# A nanobody against glucose-specific EIIA

A phenylalanine in a loop near the start of the target chain marks this binding site, its aromatic ring surrounded by a mix of hydrophobic and polar residues. The target is the PTS EIIA type-1 domain of the PTS system glucose-specific EIIA component from Oceanobacillus iheyensis.

Target sequence: DPVFAQKMMGEGVAVKPANGEVISPVDGEVKLVFQTKHAIIVEAENNAEILIHIGLDTVNLEGEGFTAHVKDGDIVKVGDKLMSFDIATIEEKATSSITPIIISN

Starting nanobody (VHH): QLQLVESGGGLVQAGGSMRLSCAASGSISNYVMGWHRQAPGKQRELVAAIYSTFAIYDDSVKGRFTISRDNTKNTVYLQMNSLKVEDTAVYYCARRKDFLSPPVYWGQGTQVTVSS

This is the structural model for those sequences.
């Protein structure tokens, strides 16, 4: 839903990774690495759940270009590497490398 | 092939509560499930979506609506509290590939009418 996606990005934070690495923004626990590896949910120590959605339309890559460095249940600290991705692959085969970060209540 | 069937709609007074259900004919475990609504003369809009335990909501319903799922029954729910006249719409269950992608499968819809 492009309208909903624009609304979410306008109310959240979006980053454009320069080096194809996604690091944890919080100390917490990895709740879910999506099977397609394009998204990760981390639960912070205050129980907030954070969705890091790498790129736009990247679910359609079905994992191509992504390498997970963590798995469900892993304990992480701020700055720990979560996922690596090939920027050229995303920019070529998906819509954008812009990475929304969405917090659930 | 996948069928989604909504139920639980009807007439309710403003301030009241209502729970919608969506029965799926197949597994929903690895999919983003959503509720959308379409008021008369308006475009269909996302109300809420859920994957695993992670849920997102349209601002107009935050704090009033709760989406949930029971993967063993292949069923998605929408608990609607503190209903307002402006919540009047046909509510549709949907299966989405992703939070940021449009739905692939839709239900037939269930009417919710909120009276003052």
């Amino acid at each position: 839903d492009p309208v909903f996606a624009q609304k979410m990005m306008g109310e959240g934070v979006a980053v454009k990774p320069a080096n194809g690495e996604v690091i944890s923004p919080v100390d917490g626990e990895v709740k879910l690495v999506f099977q397609t590896k394009h998204a990760i949910i981390v639960e912070a120590e205050n129980n907030a759940e954070i969705l890091i959605h790498i790129g736009l339309d990247t679910v359609n890559l079905e994992g191509e270009g992504f390498t997970a460095h963590v798995k469900d249940g892993d304990i992480v600290k701020v700055g720990d590497k979560l996922m690596s991705f090939d920027i050229a692959t995303i920019e070529e085969k998906a819509t954008s490398s812009i990475t929304p970060i969405i917090i659930s209540n | 092939q996948l069928q989604l069937v909504e139920s639980g709609g009807g007439l309710v007074q403003a301030g009241g509560s209502m729970r919608l259900s969506c029965a799926a004919s197949g597994s929903i475990s690895n999919y983003v499930m959503g509720w959308h609504r379409q008021a008369p003369g308006k475009q269909r809009e996302l109300v809420a979506a859920i994957y695993s335990t992670f849920a997102i909501y349209d601002d107009s319903v935050k704090g009033r609506f709760t989406i949930s799922r029971d993967n063993t029954k292949n069923t998605v729910y929408l608990q609607m509290n503190s209903l307002k006249v402006e919540d009047t719409a046909v509510y549709y269950c949907a299966r989405r590939k992703d939070f940021l992608s449009p739905p692939v499968y839709w239900g037939q819809g269930t009417q919710v009418t909120v009276s003052s």

Every complex here is a computed model, and every binding outcome is predicted from those models rather than measured. Residues are numbered sequentially along each chain, without an antibody scheme. Each round changes the incumbent, the best nanobody so far.

## Round 1: Y51->F

Q: Y51 in CDR2 rests against target L32 and F34. Is Y51->F a predicted improvement or a regression?

A: Neither; it performs on par, and the starting design stays. Phenylalanine keeps both contacts, suggesting that the hydroxyl adds little.

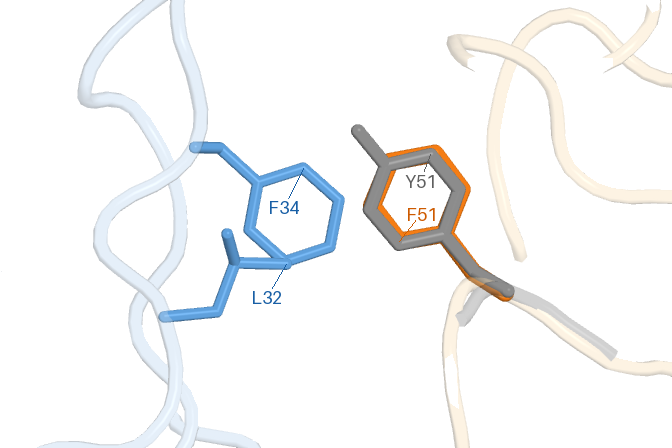
Y51->F, with the old side chain in gray, the new one in orange, and target L32 and F34 in blue. Dashes in these pictures mark polar contacts in a single prediction; the discussion ignores those that don't recur across predictions.

## Round 2: P102->S

Q: P102 in CDR3 only grazes target D1. What is the predicted binding outcome of P102->S?

A: No meaningful shift, so proline stays. Serine merely brushes target P2, apparently trading one marginal contact for another.

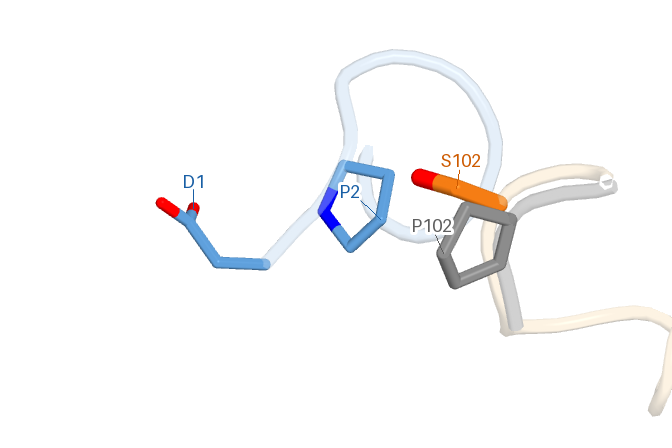
P102->S with target D1 and P2.

## Round 3: P102->M

Q: Does modelled binding get better or worse when P102->M puts a longer side chain at that same light contact with target D1?

A: Most likely neither, and the incumbent stands. Methionine lies against target D1, but a hydrophobic chain probably gains little from a charged partner.

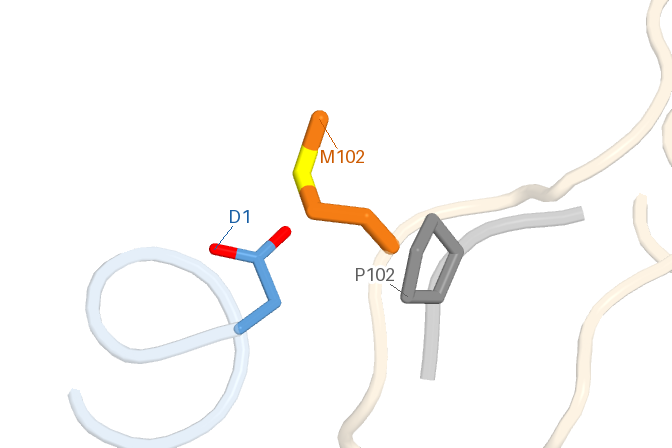
P102->M with target D1.

## Round 4: Y51->W

Q: Y51->W enlarges the ring that meets target L32 and F34. Is the expected binding stronger or weaker?

A: Neither; it is about equivalent, and tyrosine stays. Tryptophan holds target F34 but loses L32, so extra ring area seems to offer no net benefit.

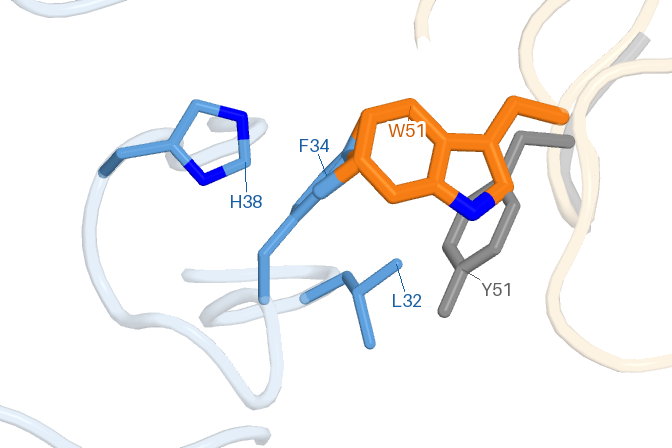
Y51->W with target L32, F34 and H38.

## Round 5: V32->A/R96->A/S101->D/P103->R

Q: V32 in CDR1 and P103 in CDR3 have no consistent target contact. Also in CDR3, R96 skims target D1, and S101 skims target D57 and V59. Is predicted binding preserved with V32->A/R96->A/S101->D/P103->R?

A: Preserved and improved, making this the incumbent. Both alanines meet target F4, as do binder H36 and A49, suggesting that smaller side chains make room for its ring. D101 contacts target V59 and hydrogen-bonds to N60, despite the like charge of target D57 nearby. R103 finds no steady partner. This round cannot assign credit to any one change.

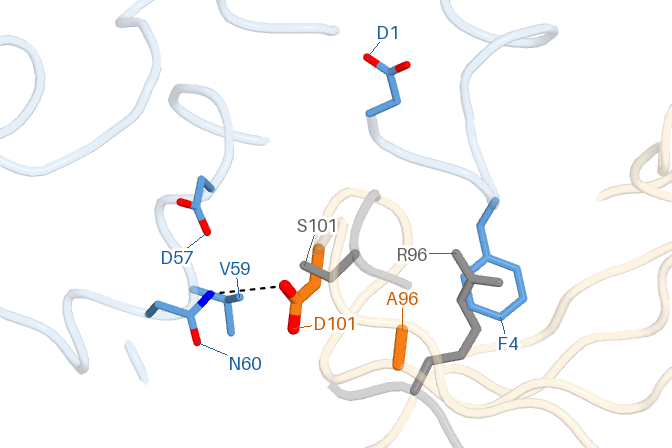
S101->D and R96->A with target D1, F4, D57, V59 and N60.

## Round 6: Y51->F

Q: Y51 still touches target L32 and F34. In the new background, is Y51->F a computed improvement or a regression?

A: Neither, and tyrosine is retained. Phenylalanine keeps only target F34, while the salt bridge to target K7 passes from binder D58 to D59. The hydroxyl again looks dispensable.

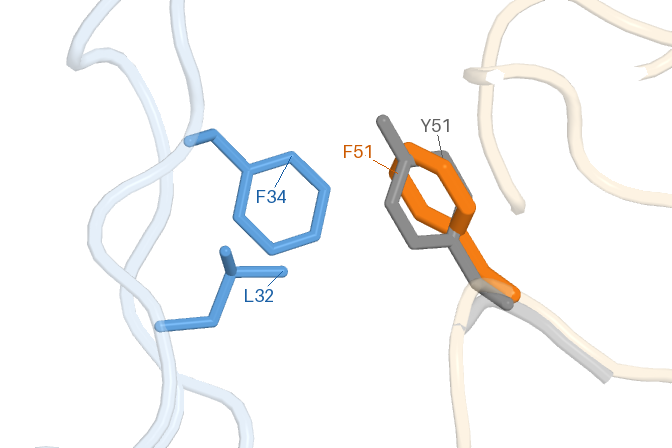
Y51->F with target L32 and F34.

## Round 7: F54->I/A55->Y/A94->F/V104->S

Q: In CDR2, F54 covers target I41, E49, I50, L51, I102 and S104, while A55 grazes target S104 and N105. In CDR3, A94 meets target F4 and V104 meets target V3. What is the predicted outcome of F54->I/A55->Y/A94->F/V104->S?

A: A large reduction, so the changes are discarded. The model yields no reliable placement from which to read contacts. Losing the ring at 54 or crowding target F4 could be responsible, but neither is tested alone.

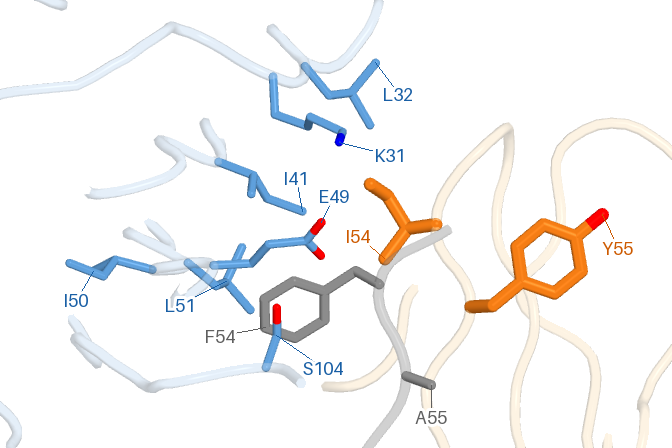
F54->I and A55->Y with target K31, L32, I41, E49, I50, L51 and S104.

## Round 8: G34->I/F99->W/P102->K/V104->F

Q: G34 in CDR1 just reaches target F4. In CDR3, F99 contacts target F4 and L51, P102 brushes target D1 and D57, and V104 meets target V3. Does modelled binding get better or worse with G34->I/F99->W/P102->K/V104->F?

A: Worse, and the incumbent stands. The nanobody shifts, and K102 forms a salt bridge with target D57. However, W99 keeps only target L51, I34 and F104 lack steady partners, and binder A32 and H36 lose target F4. The combined bulk may disrupt the fit around that ring.

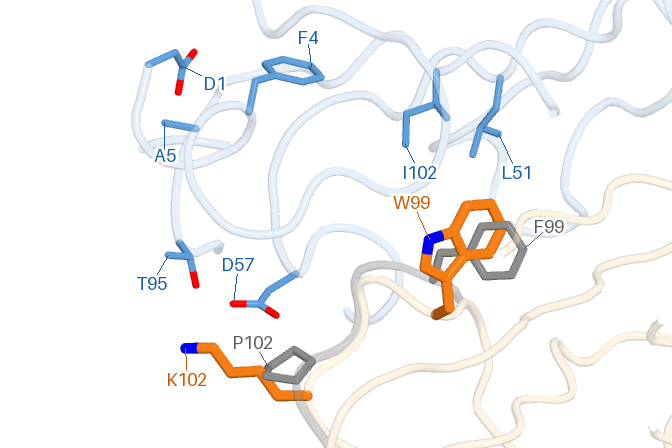
F99->W and P102->K with target D1, F4, A5, L51, D57, T95 and I102.

## Round 9: L100->F

Q: L100 in CDR3 sits against target P2, A5, H53 and P100. Is L100->F expected to give a stronger binder or a weaker one?

A: A stronger binder, which becomes the incumbent. Phenylalanine gives up target P2 but adds M9 and L56, and its backbone hydrogen-bonds to that of target D57. The ring probably fills this largely hydrophobic patch more completely.

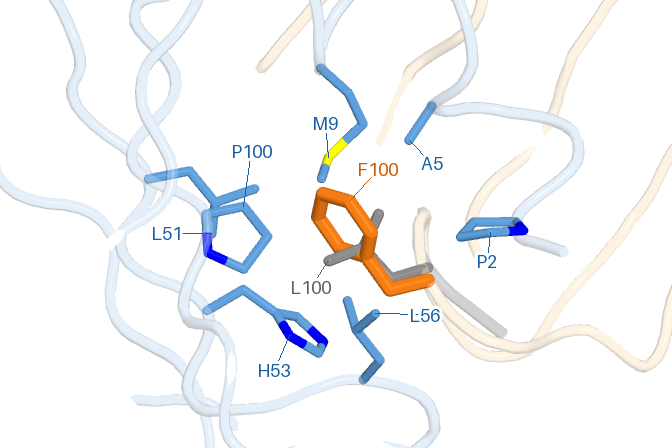
L100->F with target P2, A5, M9, L51, H53, L56 and P100.

## Round 10: G34->Y/D98->Y/F100->W/P102->R

Q: G34 grazes target F4, and D98 in CDR3 hydrogen-bonds to target H38 and H53 while touching V59. F100 occupies the patch just described, and P102 rests on target D57. Is G34->Y/D98->Y/F100->W/P102->R a predicted improvement or a regression?

A: A large regression, and nothing is kept. In a shifted pose, Y34 meets target V3, W100 spreads out to target D1, F4 and I102, and R102 hardly reaches target P2. Y98 hydrogen-bonds to target D57 instead of the histidines. Losing a carboxylate suited to that pair may contribute, though the changes cannot be separated.

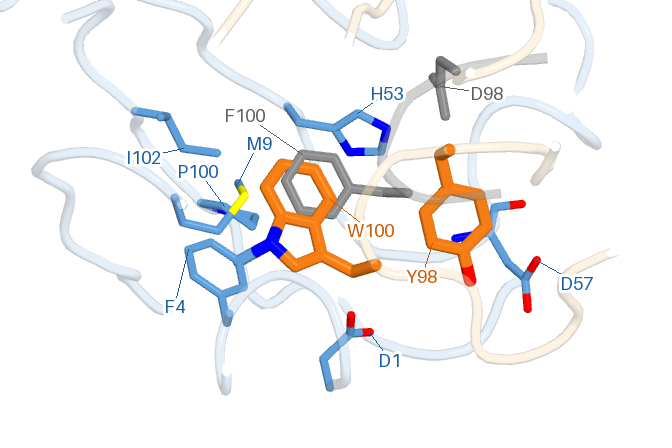
F100->W and D98->Y with target D1, F4, M9, H53, D57, P100 and I102.

## Round 11: D101->Y

Q: D101 touches target V59 and hydrogen-bonds to N60, close to the negative charge of target D57. What is the computed binding outcome of D101->Y?

A: Probably a reduction, so aspartate stays. Tyrosine lies against target V59 and N60, keeps the hydrogen bond and removes the like-charge pairing, so local contacts do not explain the result. Farther away, binder A55 loses its backbone hydrogen bond to target S104.

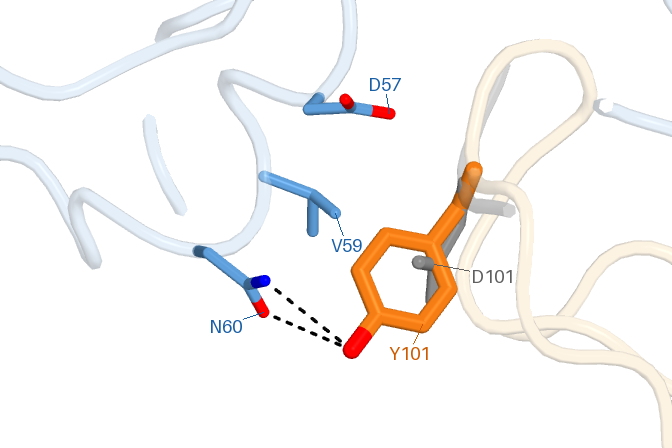
D101->Y with target D57, V59 and N60.

## Round 12: A32->V

Q: In the current incumbent, A32 touches target F4 only lightly. Does predicted binding get better or worse when A32->V restores the original residue?

A: Worse, so alanine remains. Valine makes fuller contact with target F4, but binder F54 loses target I50, F100 loses its backbone bond to target D57, and D101 loses target V59. The branched side chain may keep the rest of the interface from settling.

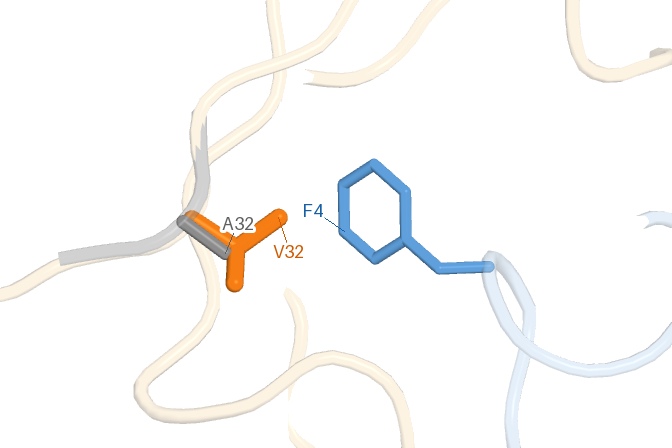
A32->V with target F4.

## Round 13: P102->S

Q: P102 now lies against target D57. Does P102->S give a stronger or weaker binder in the model?

A: A stronger one is predicted, and it becomes the incumbent. Serine contacts target D1 and hydrogen-bonds to target D57 through both backbone and side chain. The same change was neutral in round 2, so the intervening changes have probably positioned CDR3 to make these bonds.

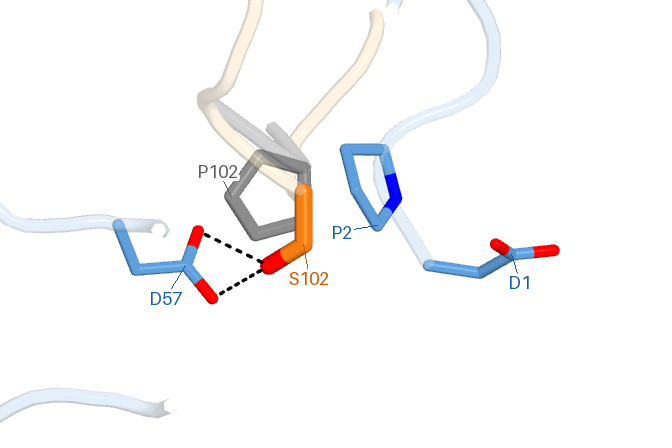
P102->S with target D1, P2 and D57.

## Round 14: S52->R

Q: S52 in CDR2 scarcely reaches target L32. Is predicted binding preserved with S52->R?

A: Preserved and improved, so arginine is carried forward. It rests on target L32, plausibly using its long hydrocarbon stem. Binder H36 and D101 also gain hydrogen bonds to the backbone of target F4, while Y51 loses target L32. Some of the benefit may therefore be indirect.

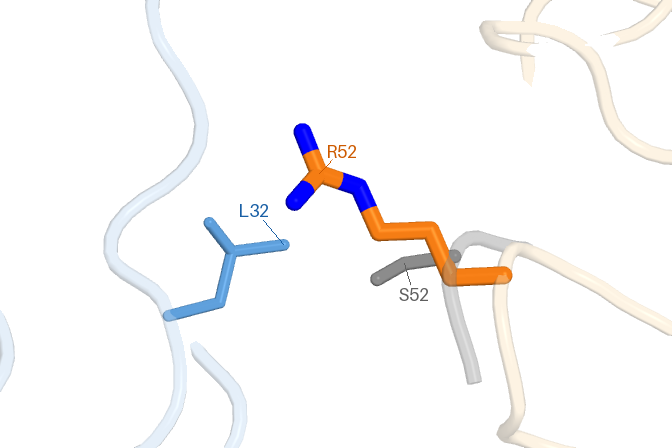
S52->R with target L32.

## Round 15: A49->G

Q: A49 in CDR2 sits against target F4. Is A49->G a predicted improvement or a regression?

A: A regression, and alanine stays. Glycine only grazes target F4, binder H36 loses its hydrogen bond to that residue, and binder E45 loses its salt bridge to target K7. The alanine methyl group probably helps seat the ring.

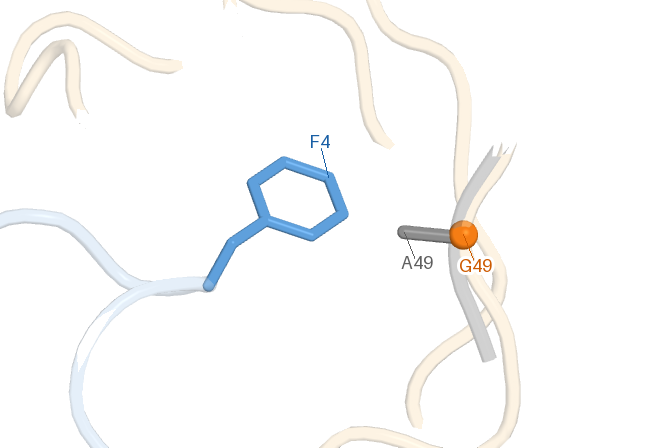
A49->G with target F4.

## V32->A/S52->R/R96->A/L100->F/S101->D/P102->S/P103->R

The best design overall is the incumbent from round 14. Its interface is modelled with confidence, and it is predicted to bind far better than the starting nanobody.

Final sequence: QLQLVESGGGLVQAGGSMRLSCAASGSISNYAMGWHRQAPGKQRELVAAIYRTFAIYDDSVKGRFTISRDNTKNTVYLQMNSLKVEDTAVYYCARAKDFFDSRVYWGQGTQVTVSS

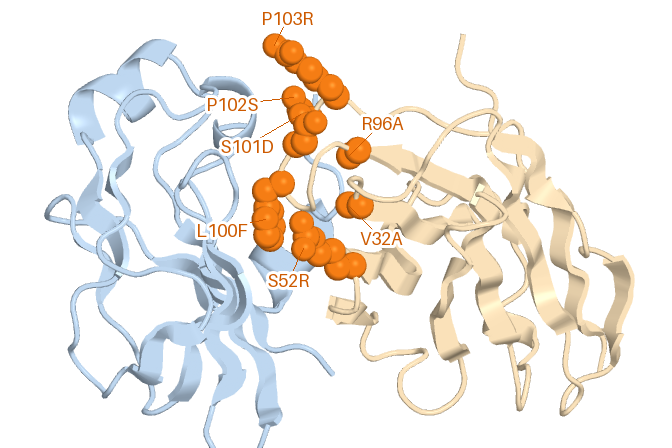
The final complex, with the target in pale blue, the binder in pale orange, and side chains that differ from the start as orange spheres.

## What this target wants

The predictions favor a snug cradle for target F4, lined by binder alanines 32, 49, 94 and 96 together with H36, F99 and V104. Size appears to matter in both directions, since valine at 32 and glycine at 49 each reduce predicted binding.

They also favor phenylalanine at binder position 100, against target M9, H53 and L56, and arginine at 52, against target L32. Binder F54 covers the target strands around I41 and L51, although it is never changed alone. Binder position 51 accepts any of the aromatic residues tried.

Among polar contacts, the favored design pairs binder D98 with target H38 and H53, D101 with target N60, and E45 and D58 with target K7. Serine at 102 appears to help once it can hydrogen-bond to target D57.

The predictions argue against adding several bulky side chains at once around target F4, especially in combinations that also give up binder F54 or D98, and probably against tyrosine at 101.